Client: An arginine on a loop of my target, the head-to-tail connector protein, meets three acidic side chains of my antibody Fv. How should I judge edits at this site?

Target: MPEGIIAEVDEGFATIDFVDRSLRGPGLAKLIEIGGGESIDTLTRSGPRRQYRVPEGNAREAGLLDDPADAAPAPEPVVLPEGEPNEDWKFDQLKAYAADHDVDTDGMRSKAEVLAAIQGAGDPS

Starting design: VH: QITLKESGPTLVKPTQTLTLTCTVSGFSLTDYFINWIRQPPGKALEWLGVILWSGNTRYNAAFMSRLTITKDNSKNQVVLTMNNMDPVDTATYYCARGSEDGSYFSFAYWGQGTLVTVSS VL: DIQMTQSPSSLSASVGDRVTITCKASQDIQDFLAWYQQKPGKAPKLLIYDADERATGVPDRFSGSGYGTDFTFTISSLQPEDIATYFCQQSKYFPLTFGQGTKLEIK

Consultant: Compare each variant with the current lead, initially your starting design. All structures and outcomes here are computed, not measured. Numbering runs sequentially along each chain, and binder residues carry VH or VL.

Client: VH Tyr104 rests on target Gly25, Pro26 and Ala29, and VL Asp52 pairs with that arginine, Arg50. Is VH Y104R with VL D52F a predicted improvement?

Consultant: No, a large step backward, with no reliable pose. Lost helix packing or the lost salt bridge could each be responsible.

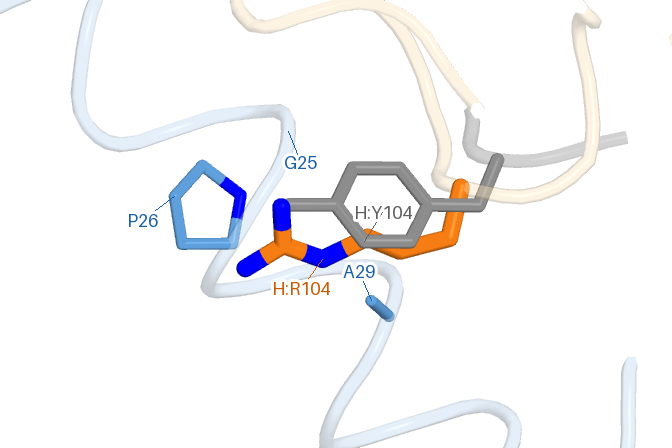
VH Y104R, old side chain gray and new orange, with target Gly25, Pro26 and Ala29 in blue. Throughout, dashed lines are the polar contacts of just the one model drawn; some don't hold up in repeat predictions, and the text doesn't count them.

Client: Is VL D52S alone, replacing that partner of target Arg50, predicted to bind more strongly?

Consultant: No, it appears to bind more weakly, and its placement is uncertain. Serine cannot form a salt bridge, so the charge probably matters.

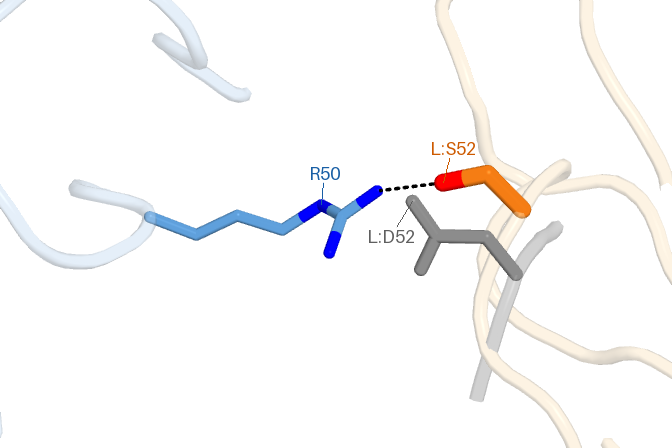
VL D52S beside target Arg50.

Client: VL Asp31 also pairs with target Arg50, while VL Phe94 lies against target Ile32. Do VL D31G and F94L together improve affinity?

Consultant: No, predicted affinity drops, and no clear pose emerges. Removing a charge or shrinking a hydrophobic contact might explain it.

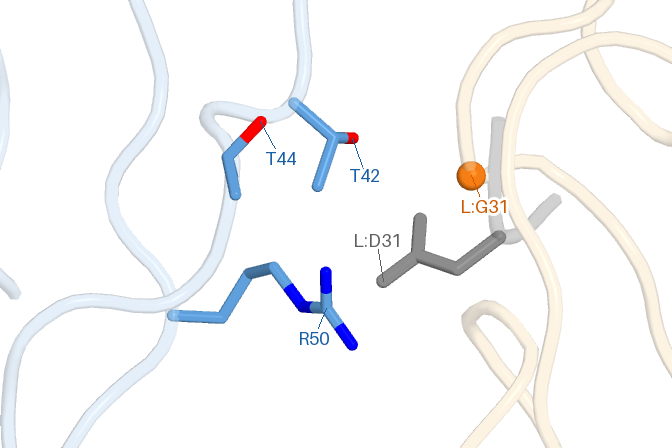
VL D31G near target Thr42, Thr44 and Arg50.

Client: VL Lys92 hydrogen-bonds to the backbone of target Gly37 and Ile40. Does VL K92A leave binding unchanged?

Consultant: No, predicted binding falls sharply. The pose is unresolved, but alanine lacks the reach and donor group for those bonds, a likely cause.

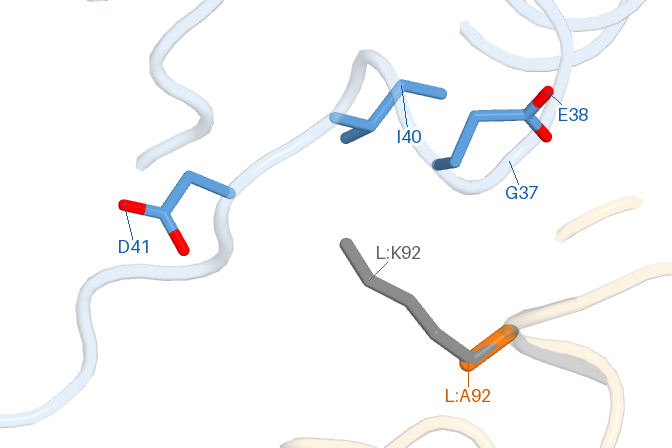
VL K92A overlaid on the earlier pose, with target Gly37, Glu38, Ile40 and Asp41.

Client: VL Gln30 hydrogen-bonds to target Asp41 and the Thr42 backbone. Is VL Q30W predicted to improve on the current lead?

Consultant: No, it is a major setback, without a dependable pose. The indole may be too bulky beside this strand.

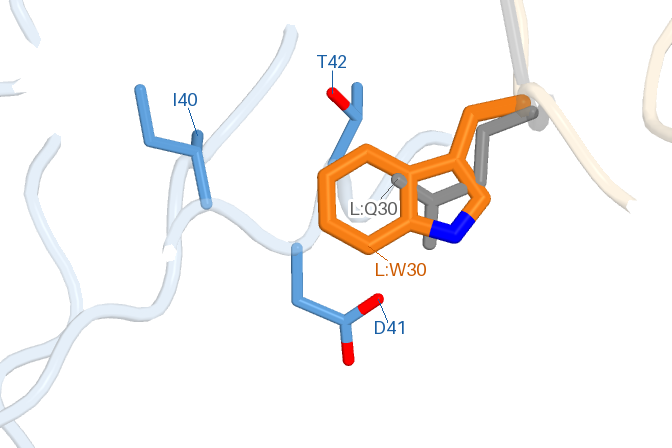
VL Q30W overlaid on the earlier pose, with target Ile40, Asp41 and Thr42.

Client: VH Trp53 covers target Ala29 and Lys30, and VH Arg58 grazes target Ile32. Is VH W53R with R58H expected to bind more strongly?

Consultant: No, more weakly, and the model cannot place it firmly. Losing aromatic packing on the helix is a plausible cause, though neither edit is isolated.

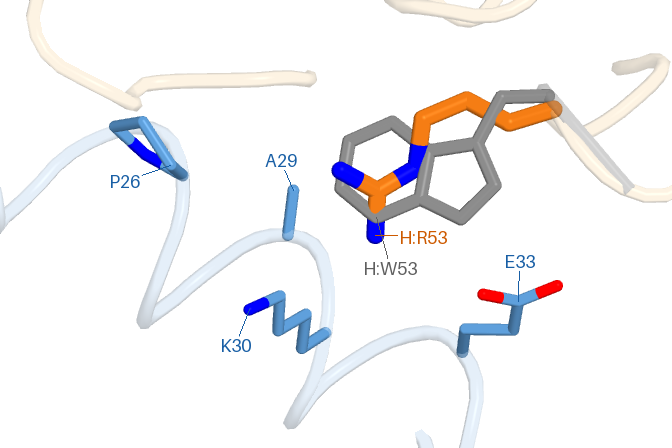
VH W53R overlaid on the earlier pose, with target Pro26, Ala29, Lys30 and Glu33.

Client: VH Asp101 only brushes target Arg21 and Arg24. Does VH D101S improve affinity?

Consultant: No, predicted affinity drops steeply, leaving no trustworthy pose. Such light contacts hardly explain that, although attraction between the acid and nearby arginines may contribute.

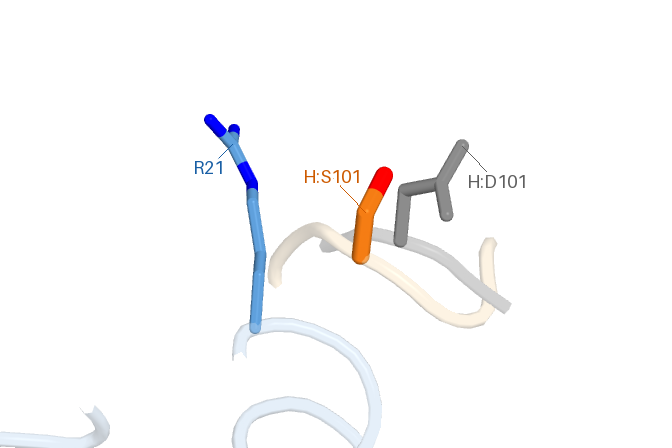
VH D101S beside target Arg21.

Client: Back at VL Gln30, against target Asp41 and Thr42, does VL Q30N leave binding unchanged?

Consultant: No, predicted binding rises greatly, making this the current lead. Asparagine keeps the packing and backbone hydrogen bond at Thr42 but gives up Asp41, and VL Asp31 loses its packing against target Arg50. The contacts alone don't explain the gain; perhaps the shorter amide fits the strand with less strain.

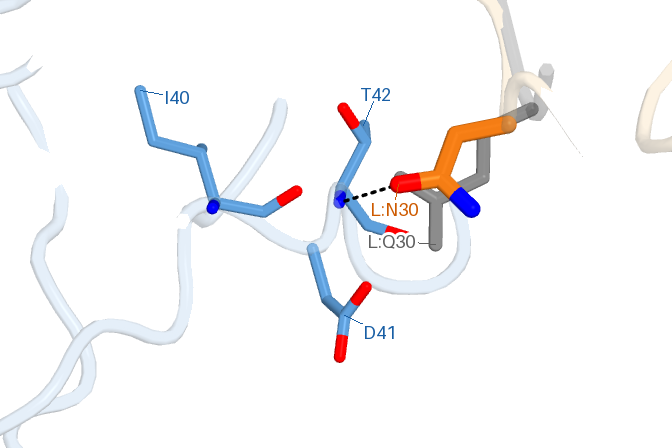
VL Q30N with target Ile40, Asp41 and Thr42.

Client: In this lead, VH Trp53 meets target Ala29, Lys30 and Glu33. VL Lys92 bonds to the target backbone at Gly37, Glu38 and Ile40, and pairs with Asp41. Is adding VH W53F and VL K92R a predicted improvement?

Consultant: Yes, an improvement, and both carry forward. The phenylalanine packs against the same three residues, with a backbone hydrogen bond to Glu33. The arginine keeps lysine's contacts, adding Glu38 packing and another backbone bond with Gly37. Either edit could be providing a closer fit.

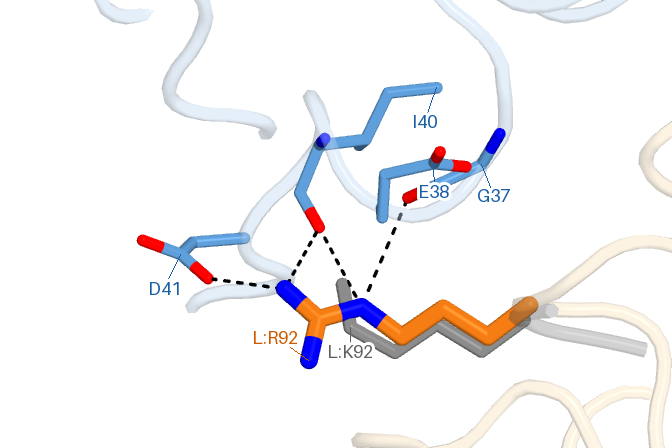
VL K92R with target Gly37, Glu38, Ile40 and Asp41.

Client: VH Phe33 sits on target Ala29, and VH Arg58 skims target Ile32 and Glu33. Is VH F33L with R58E predicted to bind more strongly?

Consultant: No, it appears comparable, so neither is kept. Leucine scarcely reaches Ala29, and glutamate makes no lasting contact. VH Phe53 shifts toward target Pro26 and VH Asn56 bonds to Glu33, possibly offsetting the losses.

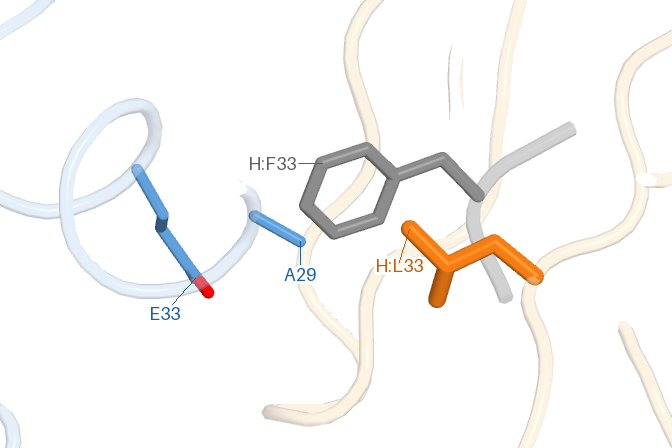
VH F33L near target Ala29 and Glu33.

Client: VL Asn30 holds the backbone of target Thr42. Does VL N30Y improve affinity?

Consultant: No, modelled affinity drops heavily, and the pose becomes uncertain. With tryptophan also poor and asparagine ahead of glutamine, space here seems tight.

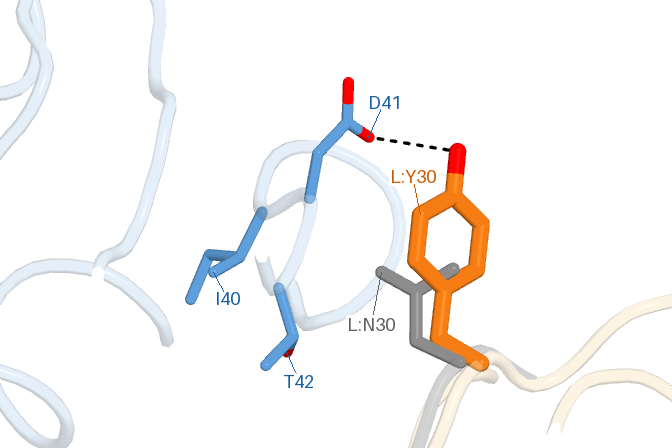
VL N30Y with target Ile40, Asp41 and Thr42.

Client: Does VH R58Y, replacing the arginine at the fringe of target Ile32 and Glu33, leave binding unchanged?

Consultant: No, predicted binding goes far down. Tyrosine only grazes Glu33, while VH Phe53 loses its backbone bond there, VH Ser103 leaves target Leu28, and VL Phe94 leaves Ile32. Since glutamate is tolerated alongside F33L, disruption by the ring seems likelier than a need for positive charge.

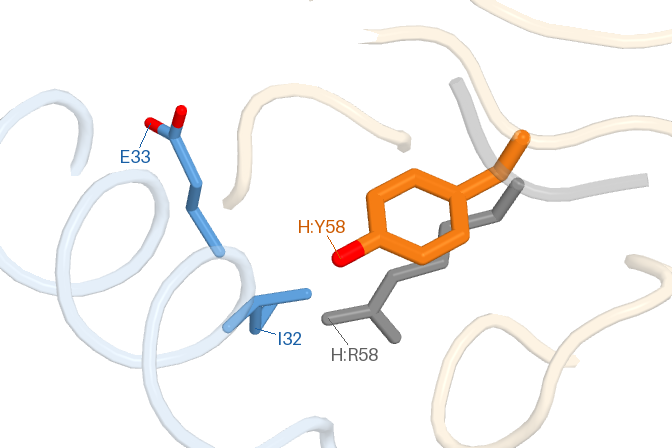
VH R58Y near target Ile32 and Glu33.

Client: VL Phe32 leans on target Ile40. Is VL F32W a predicted improvement?

Consultant: No, roughly equal, and the current lead stands. Tryptophan additionally reaches target Ile32 and Gly37 and hydrogen-bonds to Thr42, but VH Phe53 and Ser54 lose contacts with target Glu33. The changes may cancel.

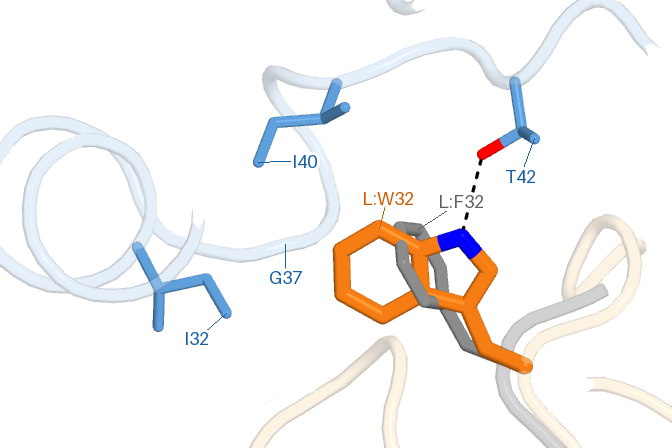
VL F32W among target Ile32, Gly37, Ile40 and Thr42.

Client: Is VH F33I, replacing the ring against target Ala29, expected to bind more strongly?

Consultant: No, it appears comparable and is not kept. Isoleucine makes only glancing contact with Ala29, and VH Phe53 and Ser54 again lose contacts with target Glu33. As with leucine, the ring seems dispensable.

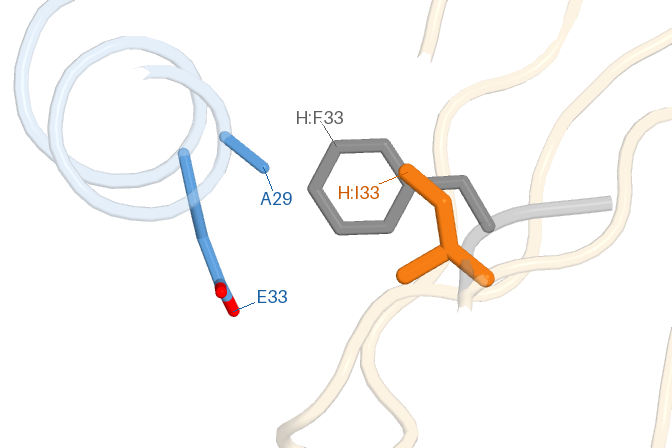
VH F33I near target Ala29 and Glu33.

Client: VH Ser103 touches target Leu28. Does VH S103N improve affinity?

Consultant: Yes, predicted affinity improves, and this becomes the current lead. Asparagine spans target Leu28 and Ile32, and VH Asp101 gains a salt bridge with target Arg24, though VL Arg92 loses a backbone bond to target Gly37. The larger side chain probably fills the space along the helix better.

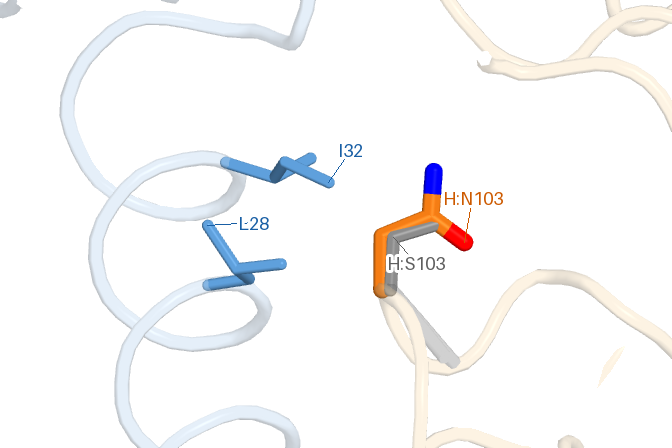
VH S103N against target Leu28 and Ile32.

Client: VH Phe105 contacts target Ile32, and VL Tyr93 contacts target Glu38. Do VH F105M and VL Y93L leave binding unchanged?

Consultant: Yes, predicted binding is about the same, so neither carries forward. Leucine still meets Glu38, methionine hardly reaches Ile32, and VH Asp101 loses its salt bridges to target Arg21 and Arg24. New packing of VL Phe32 against target Gly37 may compensate.

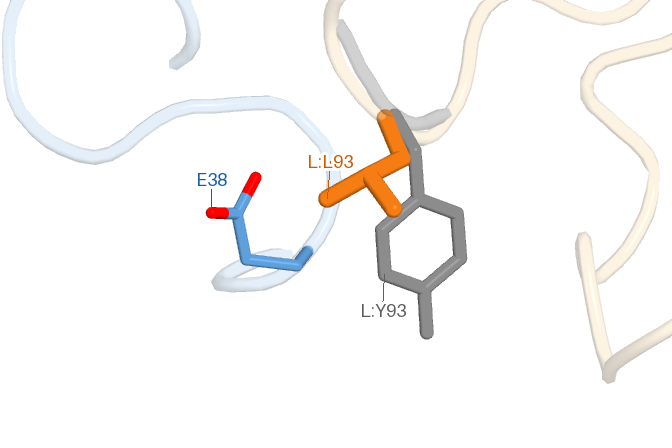
VL Y93L beside target Glu38.

Client: Which design ranks highest overall?

Consultant: The one carrying VH W53F and S103N with VL Q30N and K92R. It ranks far above the start, and its interface is confidently predicted.

Final design: VH: QITLKESGPTLVKPTQTLTLTCTVSGFSLTDYFINWIRQPPGKALEWLGVILFSGNTRYNAAFMSRLTITKDNSKNQVVLTMNNMDPVDTATYYCARGSEDGNYFSFAYWGQGTLVTVSS VL: DIQMTQSPSSLSASVGDRVTITCKASQDINDFLAWYQQKPGKAPKLLIYDADERATGVPDRFSGSGYGTDFTFTISSLQPEDIATYFCQQSRYFPLTFGQGTKLEIK

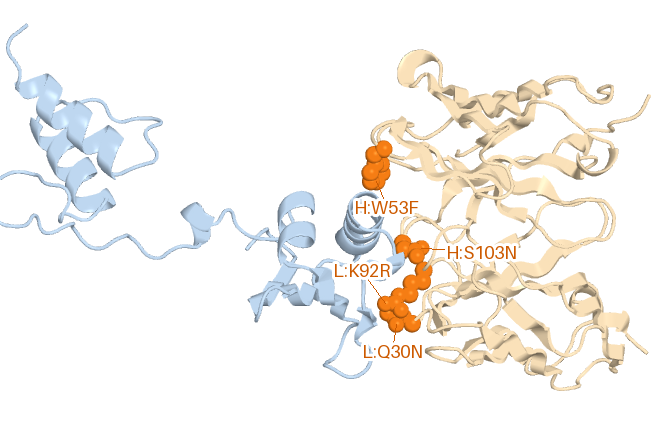
The final complex, target pale blue and binder pale orange, with side chains that differ from the start as orange spheres.

Client: What does this target want from a binder?

Consultant: The predictions favor acids facing target Arg21, Arg24 and Arg50: VL Asp31, Asp50, Asp52 and Glu53, plus VH Asp101. Single edits support VL Asp52 and VH Asp101 most directly. They also favor a short amide at VL 30 against target Thr42, and a long, positive hydrogen-bond donor at VL 92 for the target stretch from Gly37 to Asp41.

Along the target helix from Gly25 to Glu33, the favored design packs with VH Phe53, Asn103 and Tyr104, though only the asparagine's benefit is isolated. Nonaromatic hydrophobic residues appear tolerable at VH 33, VH 105 and VL 93. The predictions argue against large rings at VL 30, tyrosine at VH 58, alanine at VL 92, and trading the arginine-facing acids for neutral side chains.